# Reshaping a minibinder against Vagococcus chorismate mutase

The starting design was a 94-residue minibinder that laid its second and third helices against a mostly helical surface of chorismate mutase from Vagococcus.

Target sequence: MLKEIREEVNQIDQELVRLLEKRYACVDEIVRIKKEQHIATLDSTREQEVLKQVADLVENKDYEISIMRTFQDIMDRSKEYQKQNK

Starting binder: SKKEKQEKITKKLEKMLKDFIKELEKYLKDNPLKPKFDGYVELILKNYNYAVEQLEAAKGDSEKFDEHAKNSLGFLNIAKDIFNLLKKRVKEDQ

All structures and binding effects here were computed, and would need experiments to confirm them.

On binder helix 2, L43 nestled among target I65, M68, R69 and Q72, while the binder's E42, K46, N47 and Y50 made polar contacts along the target from R69 to D76. On binder helix 3, N71, F75 and I78 covered the target stretch from loop residue L42 to Q48. Farther along, binder L85 met target E64 and M68, and binder R89 paired with that same glutamate.

## Step 1: I to Q at position 78, D to L at 81, R to E at 89

Before these substitutions, binder I78 rested against target E47 and Q48, D81 hydrogen-bonded to target Q48, and R89 bridged to target E64 beside K61. The predicted outcome was a large loss of affinity, and the starting design remained the parent sequence.

The variant could not be placed reliably on the target. Putting a carboxylate opposite target E64 may have hurt, but so may losing the isoleucine's packing or the aspartate's hydrogen bond.

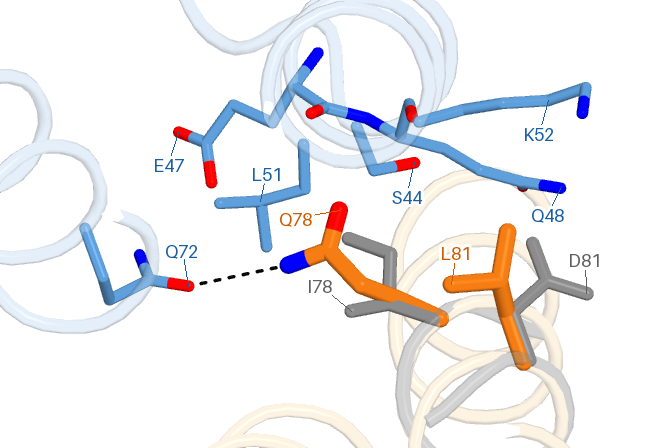
I to Q at position 78 and D to L at 81 near target E47 and Q48, with old side chains gray, new ones orange and target residues blue. Throughout, dashed lines are the polar contacts of just the one model drawn; a bond that most other predictions lack is treated as absent in the text.

## Step 2: Y to R at position 50

Binder Y50 hydrogen-bonded to target D76. Substituting arginine yielded a binder predicted to be about equivalent to the parent sequence, which was retained.

R50 formed a salt bridge with target D76 but sat near the positive target K79, and some packing disappeared elsewhere. The gains and costs probably cancelled.

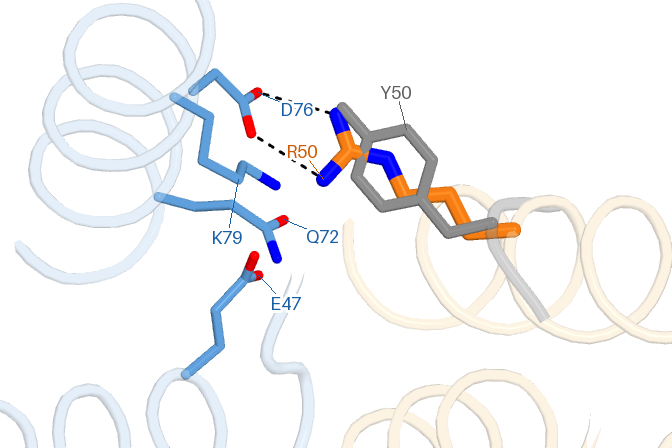
Y to R at position 50, with target E47, D76 and K79.

## Step 3: K to Q at position 70

Binder K70 only grazed target S44 and T45. The modelled affinity with glutamine roughly equalled that of the parent sequence, and the substitution was not kept.

Q70 grazed the same residues, so there was apparently little to gain or lose.

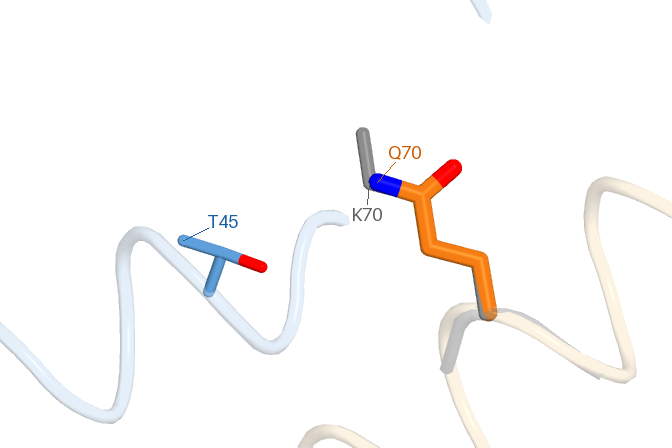
K to Q at position 70, beside target T45.

## Step 4: F to W at position 75

Binder F75 lay against target L42, S44 and E47. Introducing tryptophan lowered the predicted affinity, so phenylalanine stayed.

W75 kept target S44 and E47 but exchanged L42 for K79. Binder Q54 and E67 lost their packing, and binder N71 lost a hydrogen bond to target S44. The larger ring seems to have nudged this end of the interface apart.

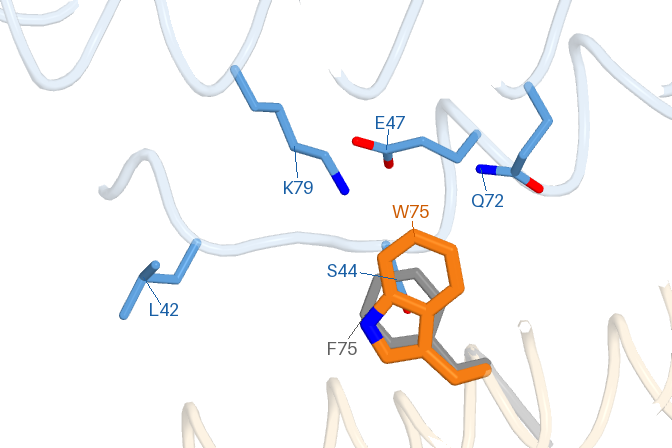
F to W at position 75, among target L42, S44, E47 and K79.

## Step 5: Q to I at position 54, N to D at 71, F to L at 75

All three original binder residues touched target L42, and N71 also hydrogen-bonded to the target backbone at L42 and S44. The computed result was a loss of affinity, and the set was dropped.

I54 had no stable partner, D71 kept only packing against target L42, and L75 merely brushed target S44. Helix 2 lost hydrogen bonds too. Aspartate lacks the amide that lets asparagine donate to backbone carbonyls, a plausible cost, though not one tested separately.

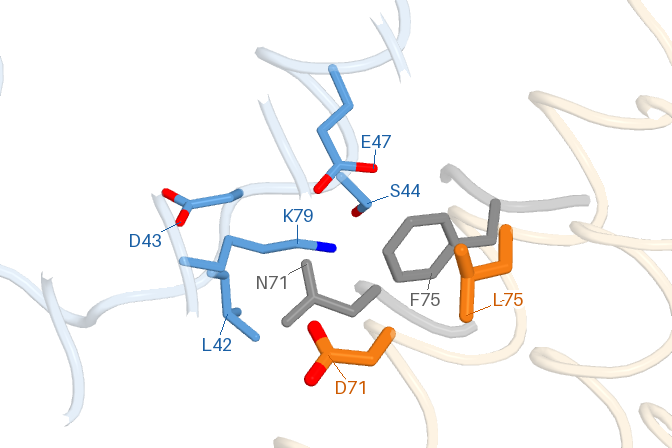
N to D at position 71 and F to L at 75, with target L42, S44 and E47.

## Step 6: Y to Q at position 40, Y to F at 50, G to R at 74

Binder Y40 hydrogen-bonded to target E64 and leaned on I65, Y50 bonded to target D76, and G74 just reached target S44. Together the substitutions yielded a far looser binder in the prediction, and were discarded.

No dependable pose emerged. Both tyrosine hydroxyls were gone, and arginine may have lacked room where glycine had been, but the cause remained unresolved.

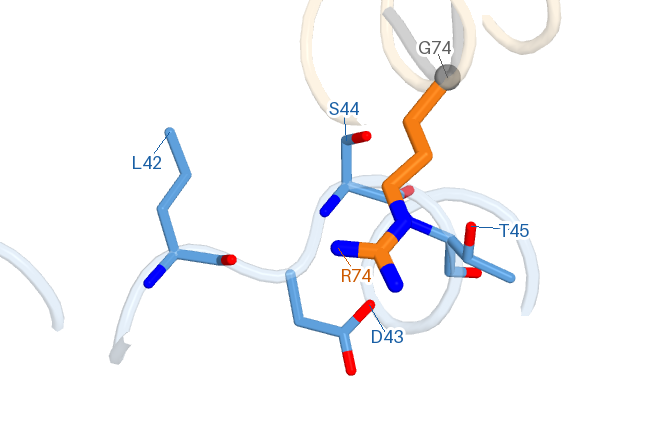
G to R at position 74, with the variant overlaid on the earlier design's pose beside target L42, D43, S44 and T45.

## Step 7: E to Q at position 42

Binder E42 formed a salt bridge with target R69. The expected affinity with glutamine about matched that of the parent sequence, which stayed in place.

Q42 scarcely reached the arginine, suggesting that the bridge was worth little. Surface ion pairs often are, because water competes for both charges.

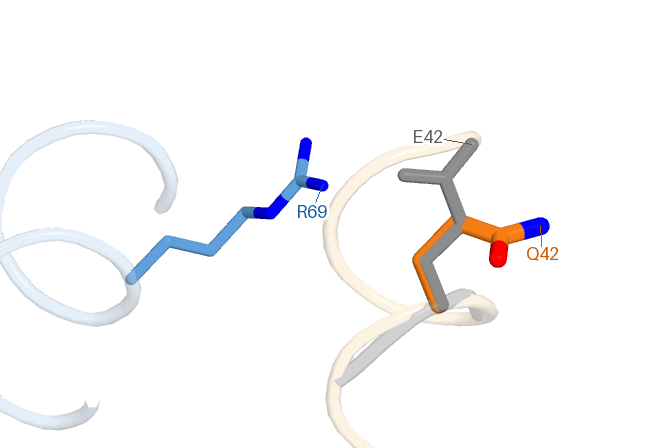
E to Q at position 42, opposite target R69.

## Step 8: G to Q at position 39, L to N at 43, E to K at 67

Binder G39 skimmed target I65 and R69, L43 sat among target I65, M68, R69 and Q72, and E67 touched target A40. Introducing these substitutions sharply lowered the predicted affinity, and none was kept.

The binder's placement became uncertain. A polar asparagine would suit the leucine's greasy surroundings poorly, although either accompanying change could have contributed.

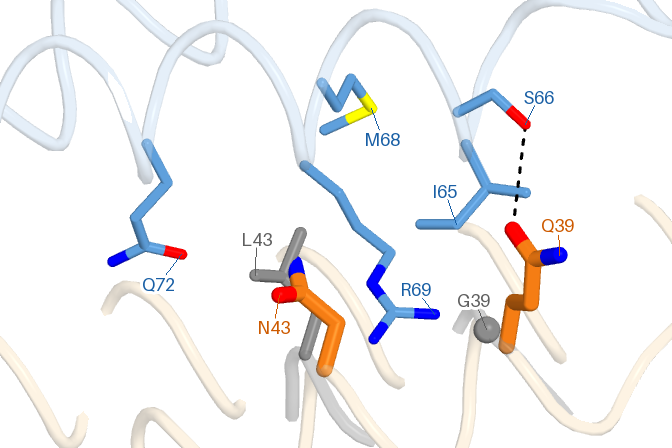
L to N at position 43 and G to Q at 39, with target I65, M68, R69 and Q72.

## Step 9: N to Q at position 47, Y to R at 50, K to Q at 70

Binder N47 and Y50 hydrogen-bonded to target Q72 and D76 respectively, while K70 grazed target S44 and T45. The predicted outcome was a gain of affinity, and this variant became the parent sequence.

Q47 kept the bond to target Q72, R50 bridged to target E47 while still near K79, and Q70 settled against target L42. Binder K46 lost its bridge to target D73, and binder Q54 and E67 lost their packing. Since the changes at 50 and 70 had each been neutral alone, either the longer amide at 47 or the combination probably made the difference.

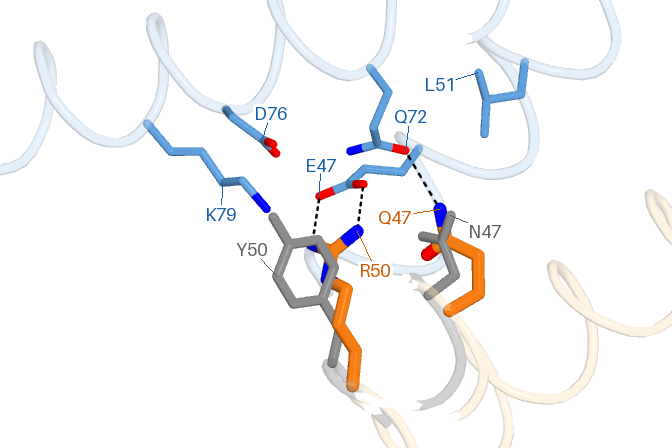
Y to R at position 50 and N to Q at 47, with target E47, Q72, D76 and K79.

## Step 10: E to D at position 42, Q to N at 47, Q to K at 70

Binder E42 lay along target R69 and paired with its charge, Q47 bonded to target Q72, and Q70 touched target L42. The substitutions yielded a binder modelled as looser, and were set aside.

D42 kept the salt bridge without the packing, while N47 and K70 kept their predecessors' contacts. Binder R50 switched from target E47 to D76, and binder K46 regained target D73. The shorter side chains may have favored a poorer arrangement, but the contacts singled out no cause.

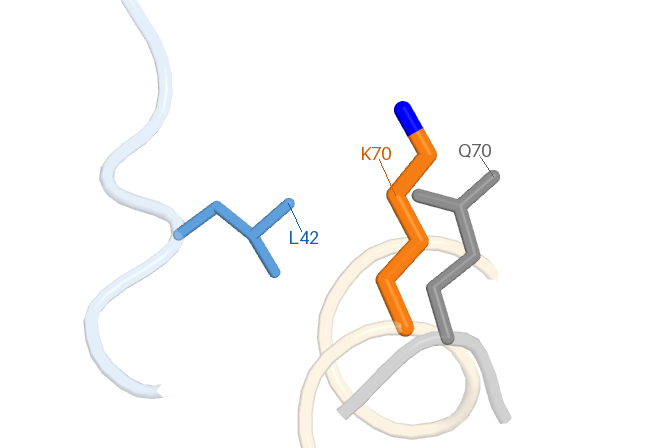
Q to K at position 70, beside target L42.

## Step 11: N to T at position 71, I to Y at 78, R to Q at 89

Binder N71 hydrogen-bonded to target S44, I78 covered target S44, E47 and Q48, and R89 bridged to target E64. The variant's computed affinity trailed far behind that of the parent sequence, which was retained.

Y78 reached target L51 and hydrogen-bonded to target Q72. However, T71 bonded to target S44 only through its own backbone, Q89 made no bridge, and binder E42 and L43 lost packing. The tyrosine may have wedged helix 2 away, though its effect was not isolated.

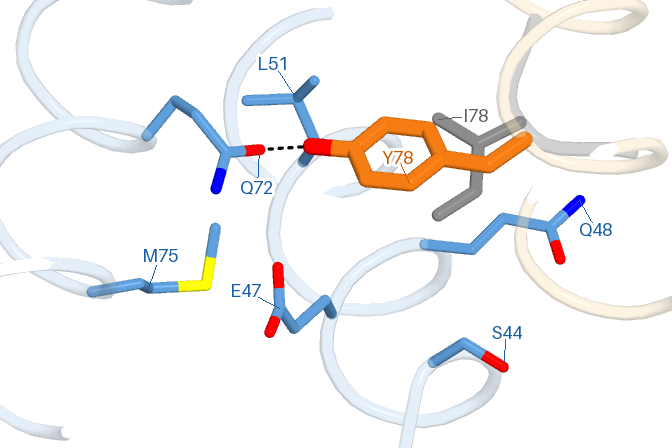
I to Y at position 78, among target E47, Q48, L51 and Q72.

## Step 12: K to Y at position 46

Binder K46 lay against target Q72 and formed a salt bridge with target D76. Introducing tyrosine raised the predicted affinity, and the variant became the parent sequence.

Y46 kept both partners, now holding the aspartate by a hydrogen bond. A rigid ring probably offered target Q72 a broader surface, at less cost in lost flexibility than a lysine.

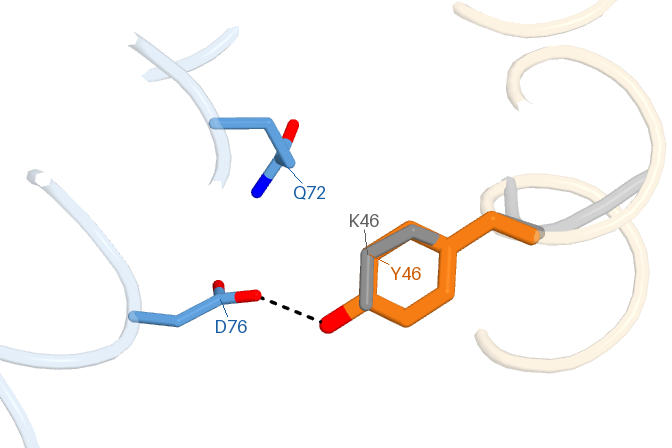
K to Y at position 46, with target Q72 and D76.

## Step 13: Q to N at position 47, R to Y at 50, A to K at 57

Binder Q47 bonded to target Q72, R50 bridged to target E47, and A57 had no lasting contact. The prediction was a large loss of affinity, so the parent sequence stood.

N47 hardly reached target Q72, Y50 lay against target L42, and K57 found no partner. Binder N71 also lost its bond to the backbone of target S44. The missing polar links at 47 and 50 offer a likely explanation, although an effect of the lysine was not excluded.

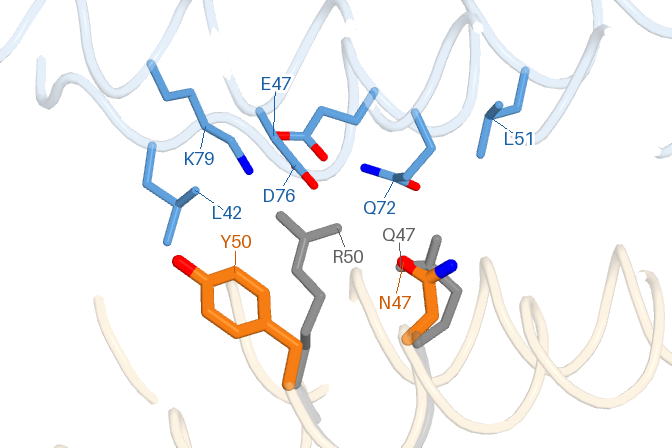
R to Y at position 50 and Q to N at 47, with target L42, E47 and Q72.

## Step 14: Q to I at position 47

Binder Q47 hydrogen-bonded to target Q72. Substituting isoleucine yielded a binder predicted to be looser, and glutamine stayed.

I47 made only glancing contact with target L51 and Q72, and new packing of binder N71 against target L42 did not compensate. The position seemed to need both reach and a hydrogen-bonding tip, and isoleucine supplied neither.

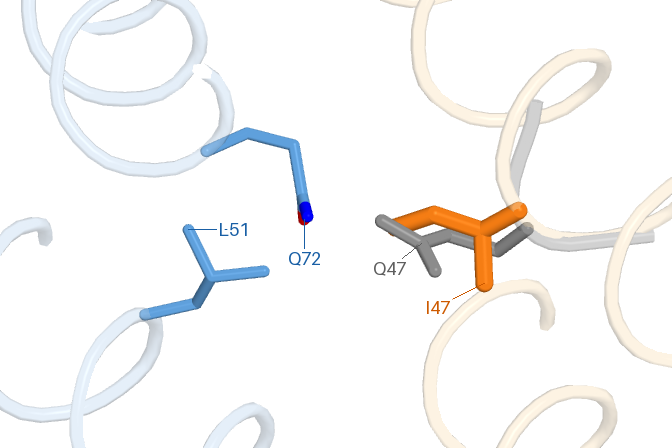
Q to I at position 47, near target L51 and Q72.

## Step 15: Y to M at position 40, Y to L at 46, L to Y at 85

Binder Y40 engaged target E64 and I65, Y46 engaged target Q72 and D76, and L85 rested on target E64 and M68. The modelled affinity after substitution fell far short of the parent sequence's, and the set was dropped.

There was no trustworthy pose to inspect. Loss of the hydroxyls at 40 and 46 and crowding at 85 were both plausible causes.

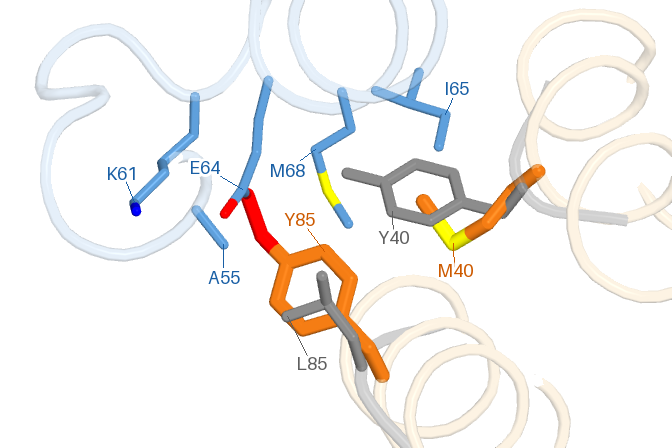
L to Y at position 85 and Y to M at 40, with target K61, E64, I65 and M68.

## Step 16: D to E at position 30

Binder D30, on helix 1, had no persistent target contact. Introducing glutamate left the expected affinity about the same, and it was not carried forward.

E30 also stayed clear of the target, which presumably explains the indifference.

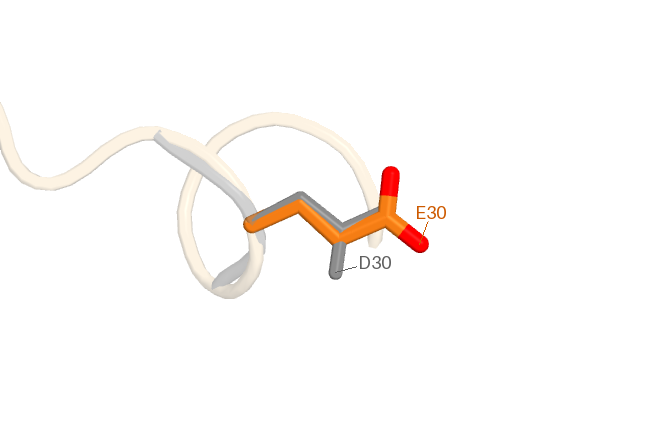
D to E at position 30, with no target residue close enough to draw.

## Step 17: Y to K at position 46, Q to K at 70, I to T at 82

Binder Y46 held target Q72 and D76, Q70 lay on target L42, and I82 brushed target M68. The predicted outcome was a large loss of affinity, leaving the parent sequence unchanged.

K46 bridged to target D73 and D76, and binder R50 gained a bridge to the latter. Yet K70 only grazed target S44, T82 made no stable contact, and binder N71 lost its hydrogen bonds to target S44. The added ion pairs apparently could not offset the missing ring and the loosened helix 3.

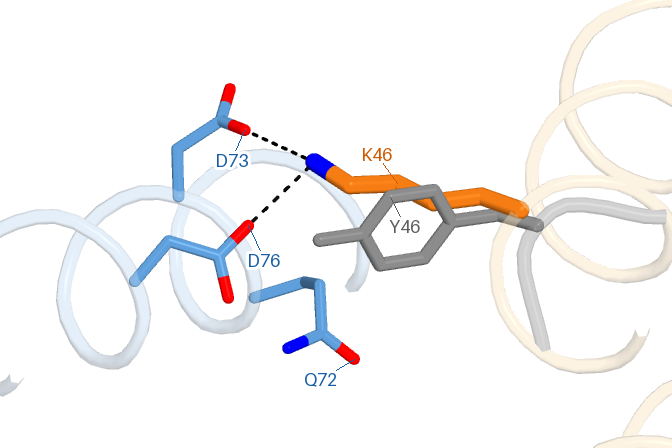
Y to K at position 46, with target Q72, D73 and D76.

## Step 18: K to E at position 12

Binder K12, on helix 1, had no regular partner on the target. Substituting glutamate yielded a binder computed to be roughly equivalent, and the parent sequence was kept.

E12 found no partner either, so the reversed charge was probably too remote to matter.

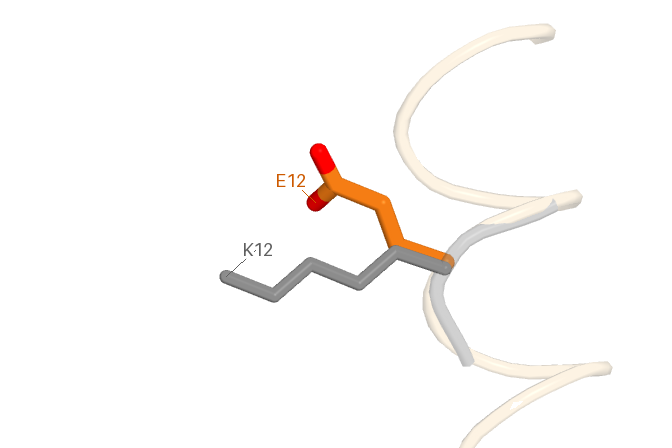
K to E at position 12, with no target residue near enough to show.

## The final design and what the target favors

The best design came from step 12 and was predicted to bind far more tightly than the start, with a confidently modelled interface. It carried K to Y at position 46, N to Q at 47, Y to R at 50 and K to Q at 70.

Final binder: SKKEKQEKITKKLEKMLKDFIKELEKYLKDNPLKPKFDGYVELILYQYNRAVEQLEAAKGDSEKFDEHAQNSLGFLNIAKDIFNLLKKRVKEDQ

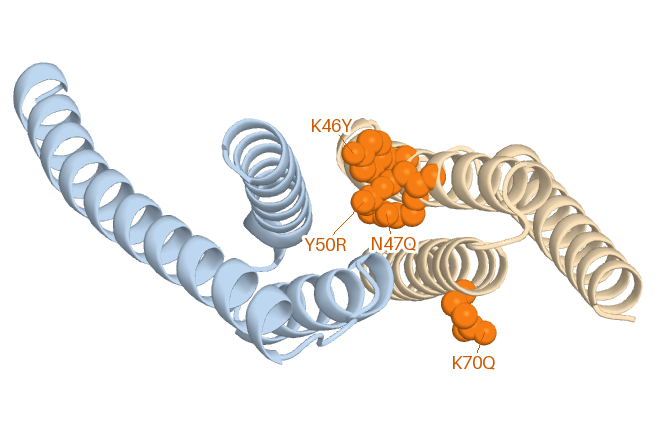
The final complex, with the target pale blue, the binder pale orange and side chains that differ from the start as orange spheres.

On binder helix 2, single substitutions showed that the predictions favored tyrosine over lysine at 46, facing target Q72 and D76, and glutamine over isoleucine at 47, bonding to target Q72. Binder R50 opposite target E47, and Q70 against target L42, were favored only in combination with Q47. On helix 3, phenylalanine at 75 was preferred to tryptophan.

Less directly, the grouped substitutions argued for keeping aliphatic side chains at binder 43, 78 and 85, and an amide at 71 for target S44. They also supported binder Y40 and R89 around target E64, and a hydrogen-bond acceptor at binder 81 for target Q48. The charge at binder 42 and the two helix 1 positions tested mattered little.

The predictions generally disfavored variants that added bulk on the contact face of helix 3, put polar groups in the aliphatic positions, or gained salt bridges at the expense of the hydrogen bonds to target S44.